Researcher: The surface this antibody Fv covers is a largely helical patch of leucines and acidic residues on a putative acyl carrier protein homolog from Mycoplasmatota.

Target: MNVRDVILKELRKFSNKEISDDSNIKDLNIDSLDLLQLVVTLEKNMQISISDEELLSIKTVKDIINIINKKKN

Starting binder: VH: EVKLEESGGGLVQPGGSMKLSCVASGFEVGNEYMNWVRQSPEKGLEWVAEIKPKKKGGGTHYAESVKGRFTISRDDSKSSVYLQMNNLRPEDTGIYYCTRRGFWAFDYWGQGTLVTVSA VL: DIVLTQSPASLAVSLGQRATISCRASESVKEHTLSLMNWFQQKPGQPPKLLIYSASYLESGVPARFSGSGSGTDFSLNIHPMEEDDIAMYFCQQIKSKPITFGGGTKLEIK

Folding the sequences together gives this model.
């Protein structure tokens, strides 16, 4: 399964807006607690662990994609 | 530059009403969680009210001690947040801060406005 | 409501020494791996100033002599070396659940 497609699928649970890689997480109606919940789901689905520093660095959808791609290598 | 400036405090008798204003610059108040926090010698810092971003439905939450008496509101066109305070009590006396809850923390605070409720 | 208990209420520390302030939460303030505990400094006549967010992360512009530690329920703010500019009140705050609550504060002075 494509990493990007999985991330977009999970993001659509929080927002029905158009989502692009450059979308700011705040603009998708996602607050910090929503982001933490999303991260837990992605960690389970992809069998990865996201560090506190990586988590605090997330601002855009692209940031999430890049973090997960780095973990899958 | 983010700035928050409160006004509208003063002396009021018990049972009276007062409306506080907070003018914001450097960001859109409708896109952020906006809060009022008050401070008194007796109780220290006490969270009072929150208004959510428009994109989250604009809902409000209140501390139990002020529920039913205080109303937080927002006017995006004036970049302003308000606190309407009714049926004021002496224990409502304190410095009232307007503050923004950023993504991870309450990162910007105004200078505060003093409210004194006394006979 | 999550009650935050700070200790000590007042602390005097010699210049150059270490100041340690404790904050204990009545229940965990942890969400996922992050503890949603913040620390503020407040000088007379000023609003609170954010020092530390998420237990241990330093806010931009805050001196490196400030550090935070702890997780779940037990947290500490450390100041080393102590400087005159650090004379202030210090507050912990949890933002995990409403109502948002603060510790009772710690007054820090020079011995």
């Amino acid at each position: 399964m494509n990493v990007r497609d999985v991330i977009l699928k999970e993001l659509r649970k929080f927002s029905n807006k158009e989502i692009s890689d450059d979308s700011n997480i705040k603009d998708l109606n996602i607050d910090s607690l929503d982001l933490l919940q999303l991260v837990v789901t992605l960690e389970k689905n992809m069998q990865i662990s996201i560090s506190d520093e990586e988590l605090l660095s997330i601002k855009t959808v692209k940031d999430i994609i890049n973090i997960i791609n780095k973990k899958k290598n | 530059e983010v700035k928050l400036e409160e006004s509208g405090g003063g002396l009021v008798q018990p049972g009276g009403s007062m409306k506080l204003s907070c003018v914001a610059s450097g960001f859109e108040v409708g896109n952020e969680y906006m809060n009022w926090v008050r401070q008194s010698p007796e109780k220290g810092l006490e969270w009072v009210a929150e208004i959510k971003p428009k994109k989250k439905g604009g809902g409000t939450h209140y501390a139990e001690s002020v529920k039913g008496r205080f109303t937080i509101s927002r006017d995006d066109s004036k970049s302003s947040v308000y606190l309407q305070m009714n049926n004021l009590r002496p224990e409502d006396t304190g410095i009232y801060y307007c503050t923004r809850r950023g993504f991870w923390a309450f990162d910007y605070w105004g200078q505060g406005t003093l409210v004194t409720v006394s006979a | 409501d999550i009650v935050l208990t700070q200790s000590p209420a007042s602390l005097a520390v010699s210049l150059g020494q270490r100041a340690t302030i404790s904050c204990r939460a009545s229940e965990s303030v942890k969400e996922h791996t992050l503890s949603l505990m913040n620390w503020f400094q407040q000088k007379p006549g000023q609003p609170p100033k954010l020092l530390i967010y998420s237990a241990s992360y330093l806010e931009s512009g805050v001196p490196a002599r400030f550090s935070g530690s702890g997780s779940g329920t037990d947290f500490s703010l450390n100041i080393h070396p102590m400087e005159e500019d650090d004379i202030a009140m210090y507050f912990c705050q949890q933002i995990k659940s409403k109502p948002i609550t603060f510790g009772g504060g710690t007054k820090l002075e020079i011995k």

Modeller: Structures and binding changes alike are computed, from a model's assessment of each interface, rather than measured. Numbering is sequential along each chain. Binder residues carry VH or VL; unlabelled residues are the target's. Each trial is compared with the parent sequence, the best so far.

Researcher: The first trial combines VH p.Glu32Phe with VL p.His32Tyr, p.Leu36Met and p.Tyr57Phe. The old residues respectively pair with Lys26, contact Leu36, Val40 and Glu43, graze Leu33, and rest on Leu56. What happens?

Modeller: It is inferior by the score, with no reliable pose. Removing the Lys26 salt bridge may contribute.

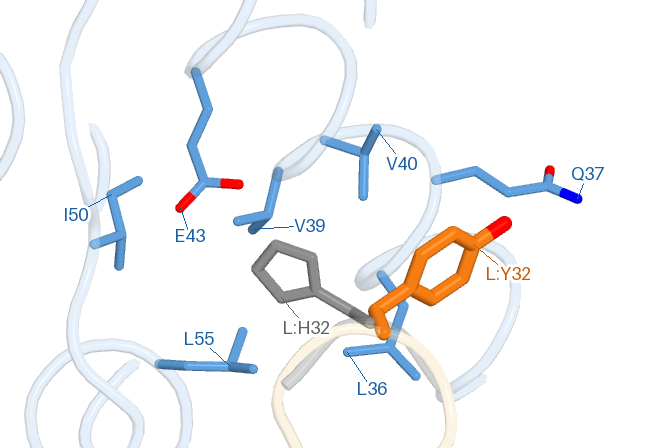
VL p.His32Tyr near Val40 and Glu43, with the old side chain gray, the new orange and target residues blue. Each close-up shows one of several predicted models, with close polar atoms joined by dashes; some don't hold up in repeat predictions, and the text doesn't count them.

Researcher: And VH p.Glu32Gln with p.Lys55Ser? The glutamate pairs with Lys26; the lysine lies against Asn29, near Lys17.

Modeller: Predicted binding is about level, so the parent sequence stays. Serine still meets Asn29, while glutamine loses the salt bridge, perhaps cancelling relief from Lys17's repulsion.

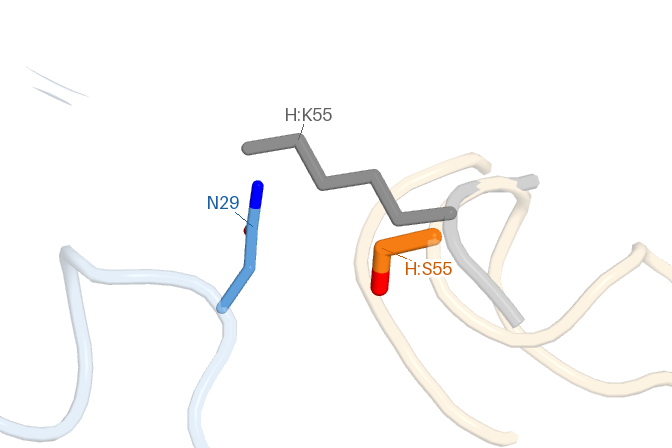
VH p.Lys55Ser beside Asn29, with the old binder overlaid on the new pose.

Researcher: What about VH p.Lys55Gly at that same lysine, plus VH p.Asn31Lys, where asparagine has no lasting contact?

Modeller: This is predicted to bind better and becomes the parent sequence. VH Lys31 forms a salt bridge with Asp27, and glycine only brushes Asn29. Added attraction and reduced repulsion could both help.

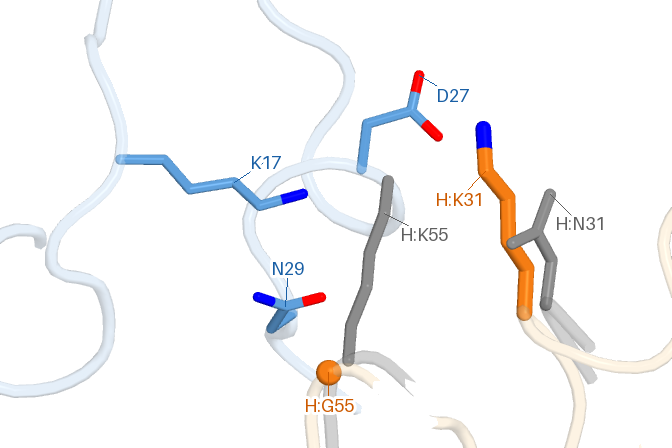
VH p.Lys55Gly and p.Asn31Lys with Lys17, Asp27 and Asn29.

Researcher: Next come VH p.Gly55Ala and p.Lys56Gln with VL p.Leu34Lys. Beside that glycine, VH Lys56 engages Asn29's backbone, Asp31 and Asp34; VL Leu34 covers Asp52, Leu55 and Leu56.

Modeller: The variant is far inferior by the score and cannot be placed confidently. Losing the Asp34 salt bridge and putting charge against leucines are plausible costs.

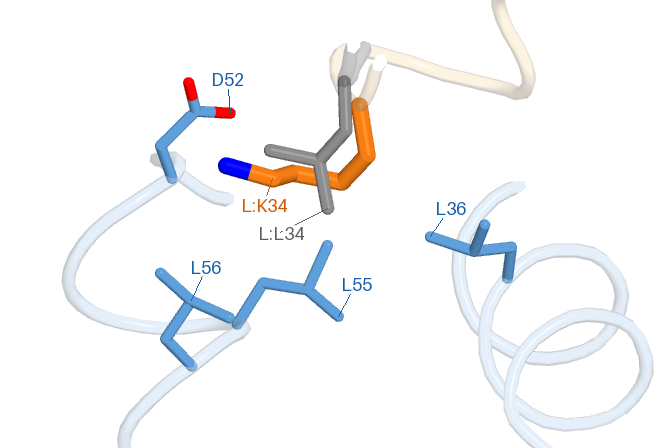
VL p.Leu34Lys among Leu36, Asp52, Leu55 and Leu56.

Researcher: How about VH p.Lys31Arg, p.Lys56Ser and p.Trp104Leu with VL p.Thr33Ser? The lysines pair with Asp27 and Asp34, tryptophan spans Ser32, Leu35, Leu55 and Leu56, and threonine hydrogen-bonds to Asp52.

Modeller: They are predicted to bind much worse, with uncertain placement. Serine cannot replace a charge, and leucine probably covers less than tryptophan.

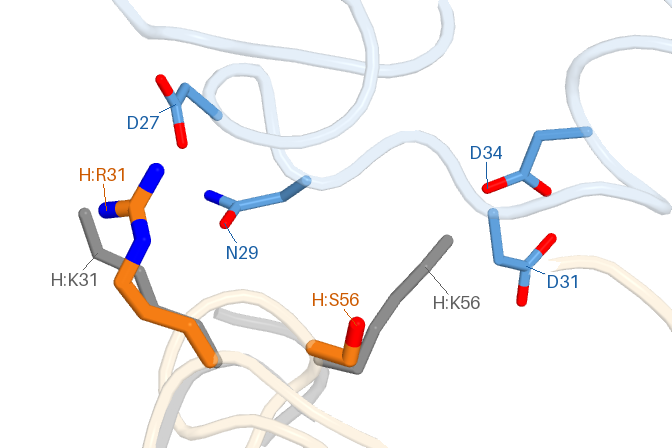
VH p.Lys56Ser and p.Lys31Arg overlaid on the earlier pose, near Asp27 and Asp34.

Researcher: Take VH p.Glu32Asp and VL p.Tyr57Lys, whose old residues meet Lys26 and Leu56 respectively.

Modeller: Superior by the score, the pair is carried forward. Both contacts persist, VL Ser54 reaches Leu56, and VL His32 leaves Leu36. These small shifts do not clearly explain the gain.

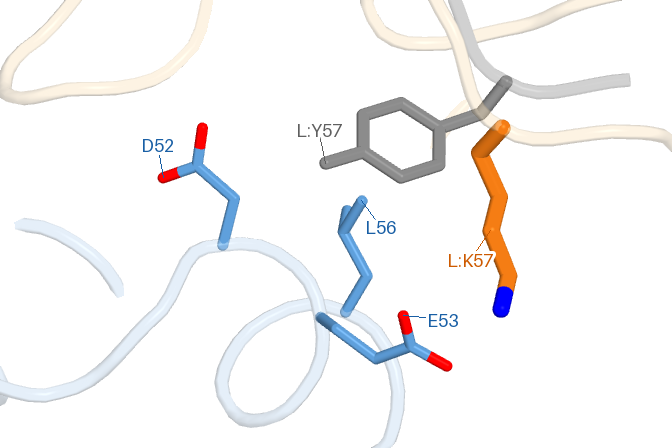
VL p.Tyr57Lys near Asp52, Glu53 and Leu56.

Researcher: Now VH p.Phe103Leu with VL p.His32Asn, p.Thr33Asn and p.Tyr53Gly? Phenylalanine sits against Ile25, Asp31, Ser32 and Leu35. Histidine and threonine hydrogen-bond to Glu43 and Asp52, and the framework tyrosine skims Leu56.

Modeller: That is far inferior by the score, leaving no trustworthy pose. Shrinking three rings together likely strips away packing.

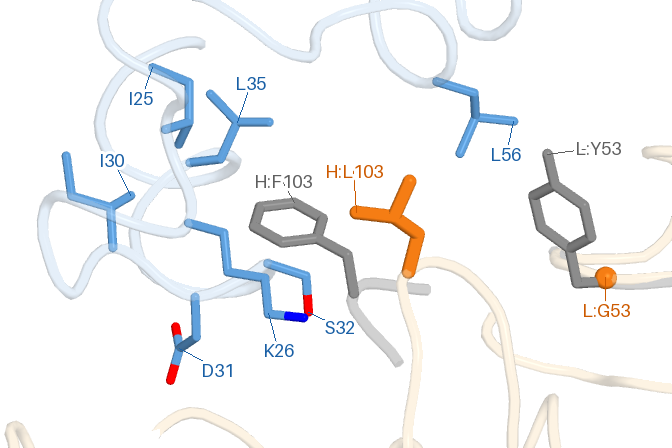
VH p.Phe103Leu and VL p.Tyr53Gly overlaid on the earlier pose, with Ile25, Leu35 and Leu56.

Researcher: VH p.Asp32Leu and p.Lys56Gly replace the partners of Lys26 and Asp34. What follows?

Modeller: The design is predicted to bind far worse. Leucine finds no steady partner, glycine grazes Phe14, and the binder shifts, with VH Tyr33's hydrogen bond moving from Asp31 to Asp34. The two salt bridges may hold its orientation.

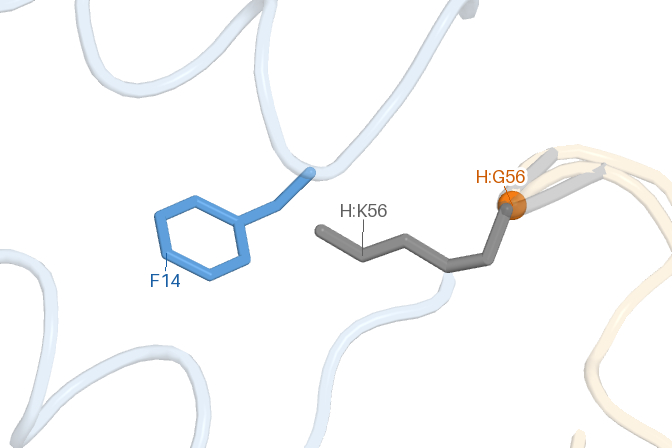
VH p.Lys56Gly near Phe14, with the old binder overlaid on the new pose.

Researcher: Consider VH p.Asp32Gln, p.Gly55His and p.Trp104Phe with VL p.Leu34Met. Aspartate pairs with Lys26, glycine brushes Asn29, and the other two share Leu55 and Leu56.

Modeller: By the score it is greatly inferior, and its contacts are unresolved. A lost charge pair and altered hydrophobic fit are possible causes.

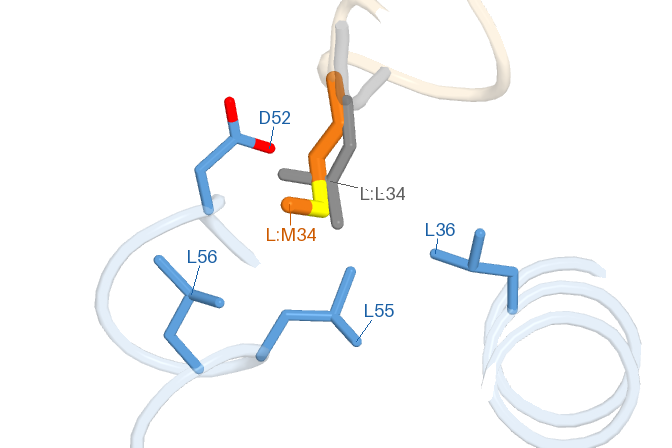
VL p.Leu34Met with Leu36, Asp52, Leu55 and Leu56.

Researcher: And VH p.Lys31Met with VL p.Glu31Tyr? In this parent sequence, lysine only skims Lys26 and Asp27; glutamate rests on Leu33 and Leu36.

Modeller: It is predicted to bind worse. The same contacts remain, so they offer no explanation.

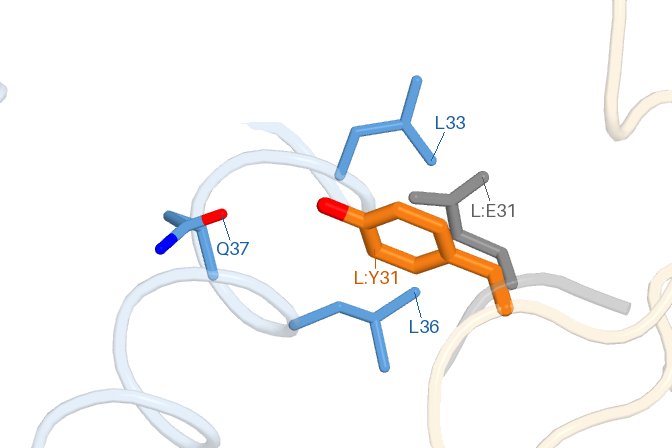
VL p.Glu31Tyr beside Leu33, Leu36 and Gln37.

Researcher: What of VH p.Lys56Phe and p.Phe103Ser with VL p.Ser54Trp? The originals meet Asp34, the patch around Leu35, and Leu56, respectively.

Modeller: This trial is far inferior by the score, without a dependable pose. New rings elsewhere apparently cannot make up for the lost charge and packing.

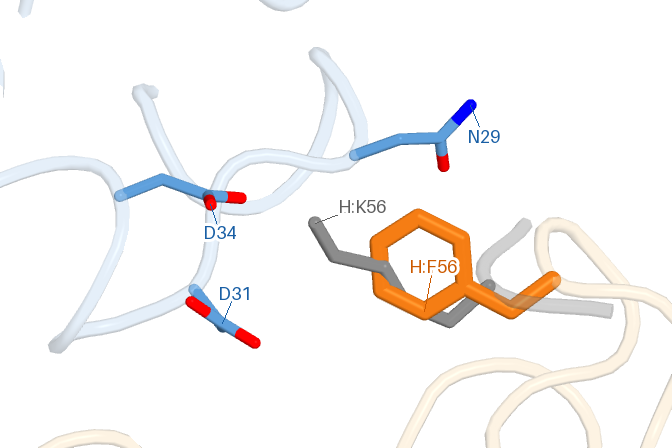
VH p.Lys56Phe overlaid on the earlier pose, near Asn29, Asp31 and Asp34.

Researcher: Then VH p.Pro53Met with VL p.Lys57Phe and p.Ile95Asp? Only the lysine has a steady contact, with Leu56.

Modeller: The combination is predicted to bind better, and all three edits stay. Methionine reaches Asn29 and Asp31, phenylalanine covers Asp52, Glu53 and Leu56, and VL Tyr53 settles on Leu56. The new aspartate has no regular partner, so broader packing seems the likeliest reason.

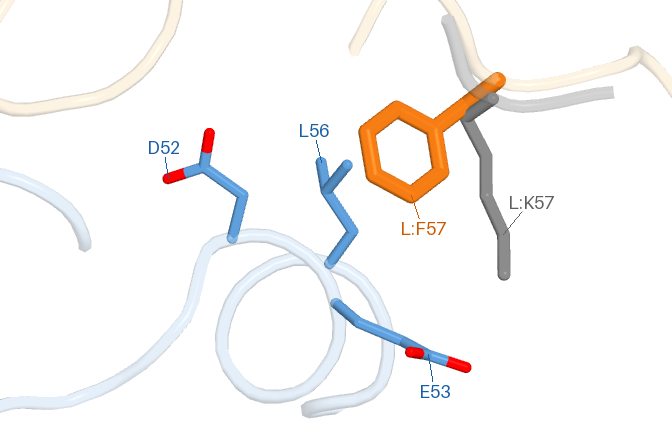
VL p.Lys57Phe with Asp52, Glu53 and Leu56.

Researcher: How do VH p.Phe103Glu and VL p.Thr33Tyr and p.Phe57Ser fare? They replace the ring on Leu35, the hydrogen bond to Asp52 and the ring on Leu56.

Modeller: They are much inferior by the score. Glutamate pairs with Lys59 and retains the backbone bond to Ser32, and tyrosine adds packing and a bond to Ile50's backbone. But serine hardly reaches Leu56, and VL His32 loses Glu43. The missing rings probably outweigh the gains.

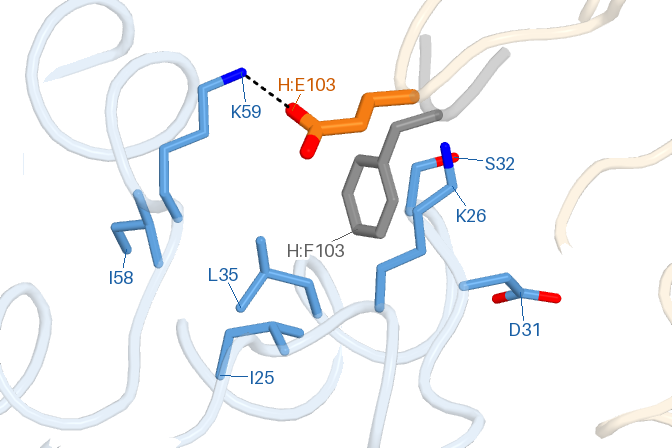
VH p.Phe103Glu among Ile25, Ser32, Leu35 and Lys59.

Researcher: Next is VH p.Arg101Phe with VL p.Glu31Arg, p.Leu36Phe and p.Lys98Leu. The old arginine grazes Ser32, glutamate touches Leu36, and the others lack stable contacts.

Modeller: This set is superior by the score and joins the parent sequence. VL Arg31 and VL Phe36 both lie against the target's Leu36; the other two make no lasting contact. Some packing elsewhere is lost, but the new ring contact and a positive charge near an acidic target may compensate.

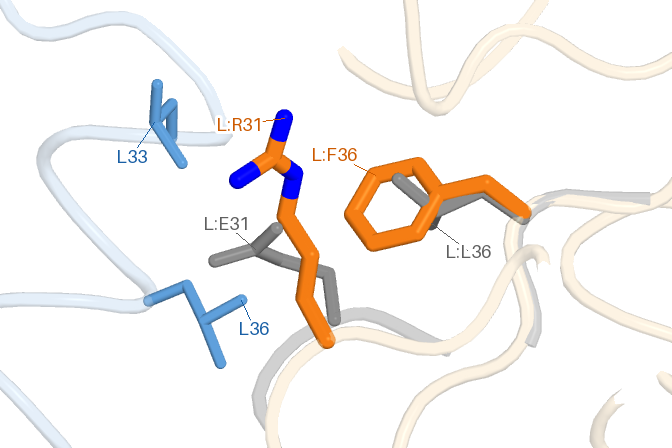
VL p.Glu31Arg and p.Leu36Phe beside the target's Leu33 and Leu36.

Researcher: And VH p.Lys31Asp, p.Asp32Glu and p.Gly55Leu with VL p.Phe57Asn? The originals pair with Asp27 and Lys26, brush Asn29 and cover Leu56.

Modeller: It is predicted to bind much worse. Aspartate hydrogen-bonds to Asn29 and leucine meets Ser15 and Asn29, but both salt bridges vanish and asparagine scarcely touches Leu56, which likely costs more.

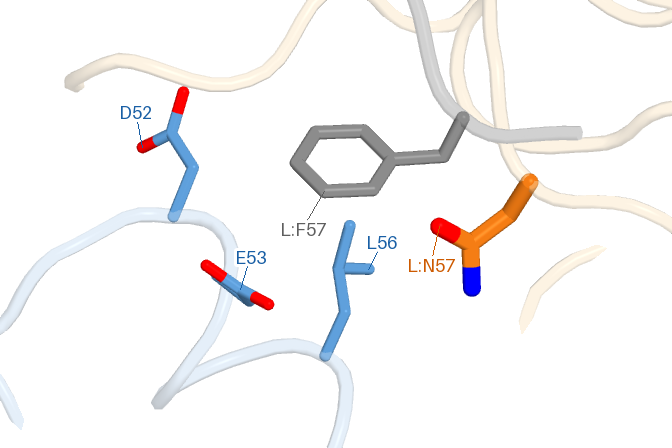
VL p.Phe57Asn near Asp52, Glu53 and Leu56.

Researcher: Which design is best overall?

Modeller: The one carrying VH p.Asn31Lys, p.Glu32Asp, p.Pro53Met, p.Lys55Gly and p.Arg101Phe, with VL p.Glu31Arg, p.Leu36Phe, p.Tyr57Phe, p.Ile95Asp and p.Lys98Leu. It is predicted to bind far better than the start, with a confidently modelled interface.

Sequence: VH: EVKLEESGGGLVQPGGSMKLSCVASGFEVGKDYMNWVRQSPEKGLEWVAEIKMKGKGGGTHYAESVKGRFTISRDDSKSSVYLQMNNLRPEDTGIYYCTRFGFWAFDYWGQGTLVTVSA VL: DIVLTQSPASLAVSLGQRATISCRASESVKRHTLSFMNWFQQKPGQPPKLLIYSASFLESGVPARFSGSGSGTDFSLNIHPMEEDDIAMYFCQQDKSLPITFGGGTKLEIK

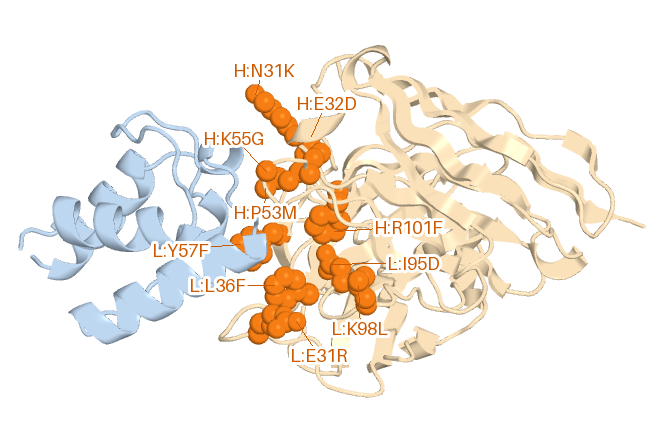
The final complex, target pale blue and binder pale orange, with side chains changed from the start as orange spheres.

Researcher: What does this target want from a binder?

Modeller: The predictions favor matched charges around hydrophobic packing, though no edit is tested alone. VH Lys31, VH Asp32 and VH Lys56 complement Asp27, Lys26 and Asp34, while VH Met53 packs along the Asn29 loop. Large rings at VH 103 and 104 and VL 36 and 57, together with VL Leu34, cover the target's leucines. VH Tyr33, VL His32 and VL Thr33 supply hydrogen bonds to Asp31, Glu43 and Asp52. The predictions disfavor combinations that remove those salt bridges, shrink the rings at VH 103 or 104, or put charge at VH 103 or VL 34.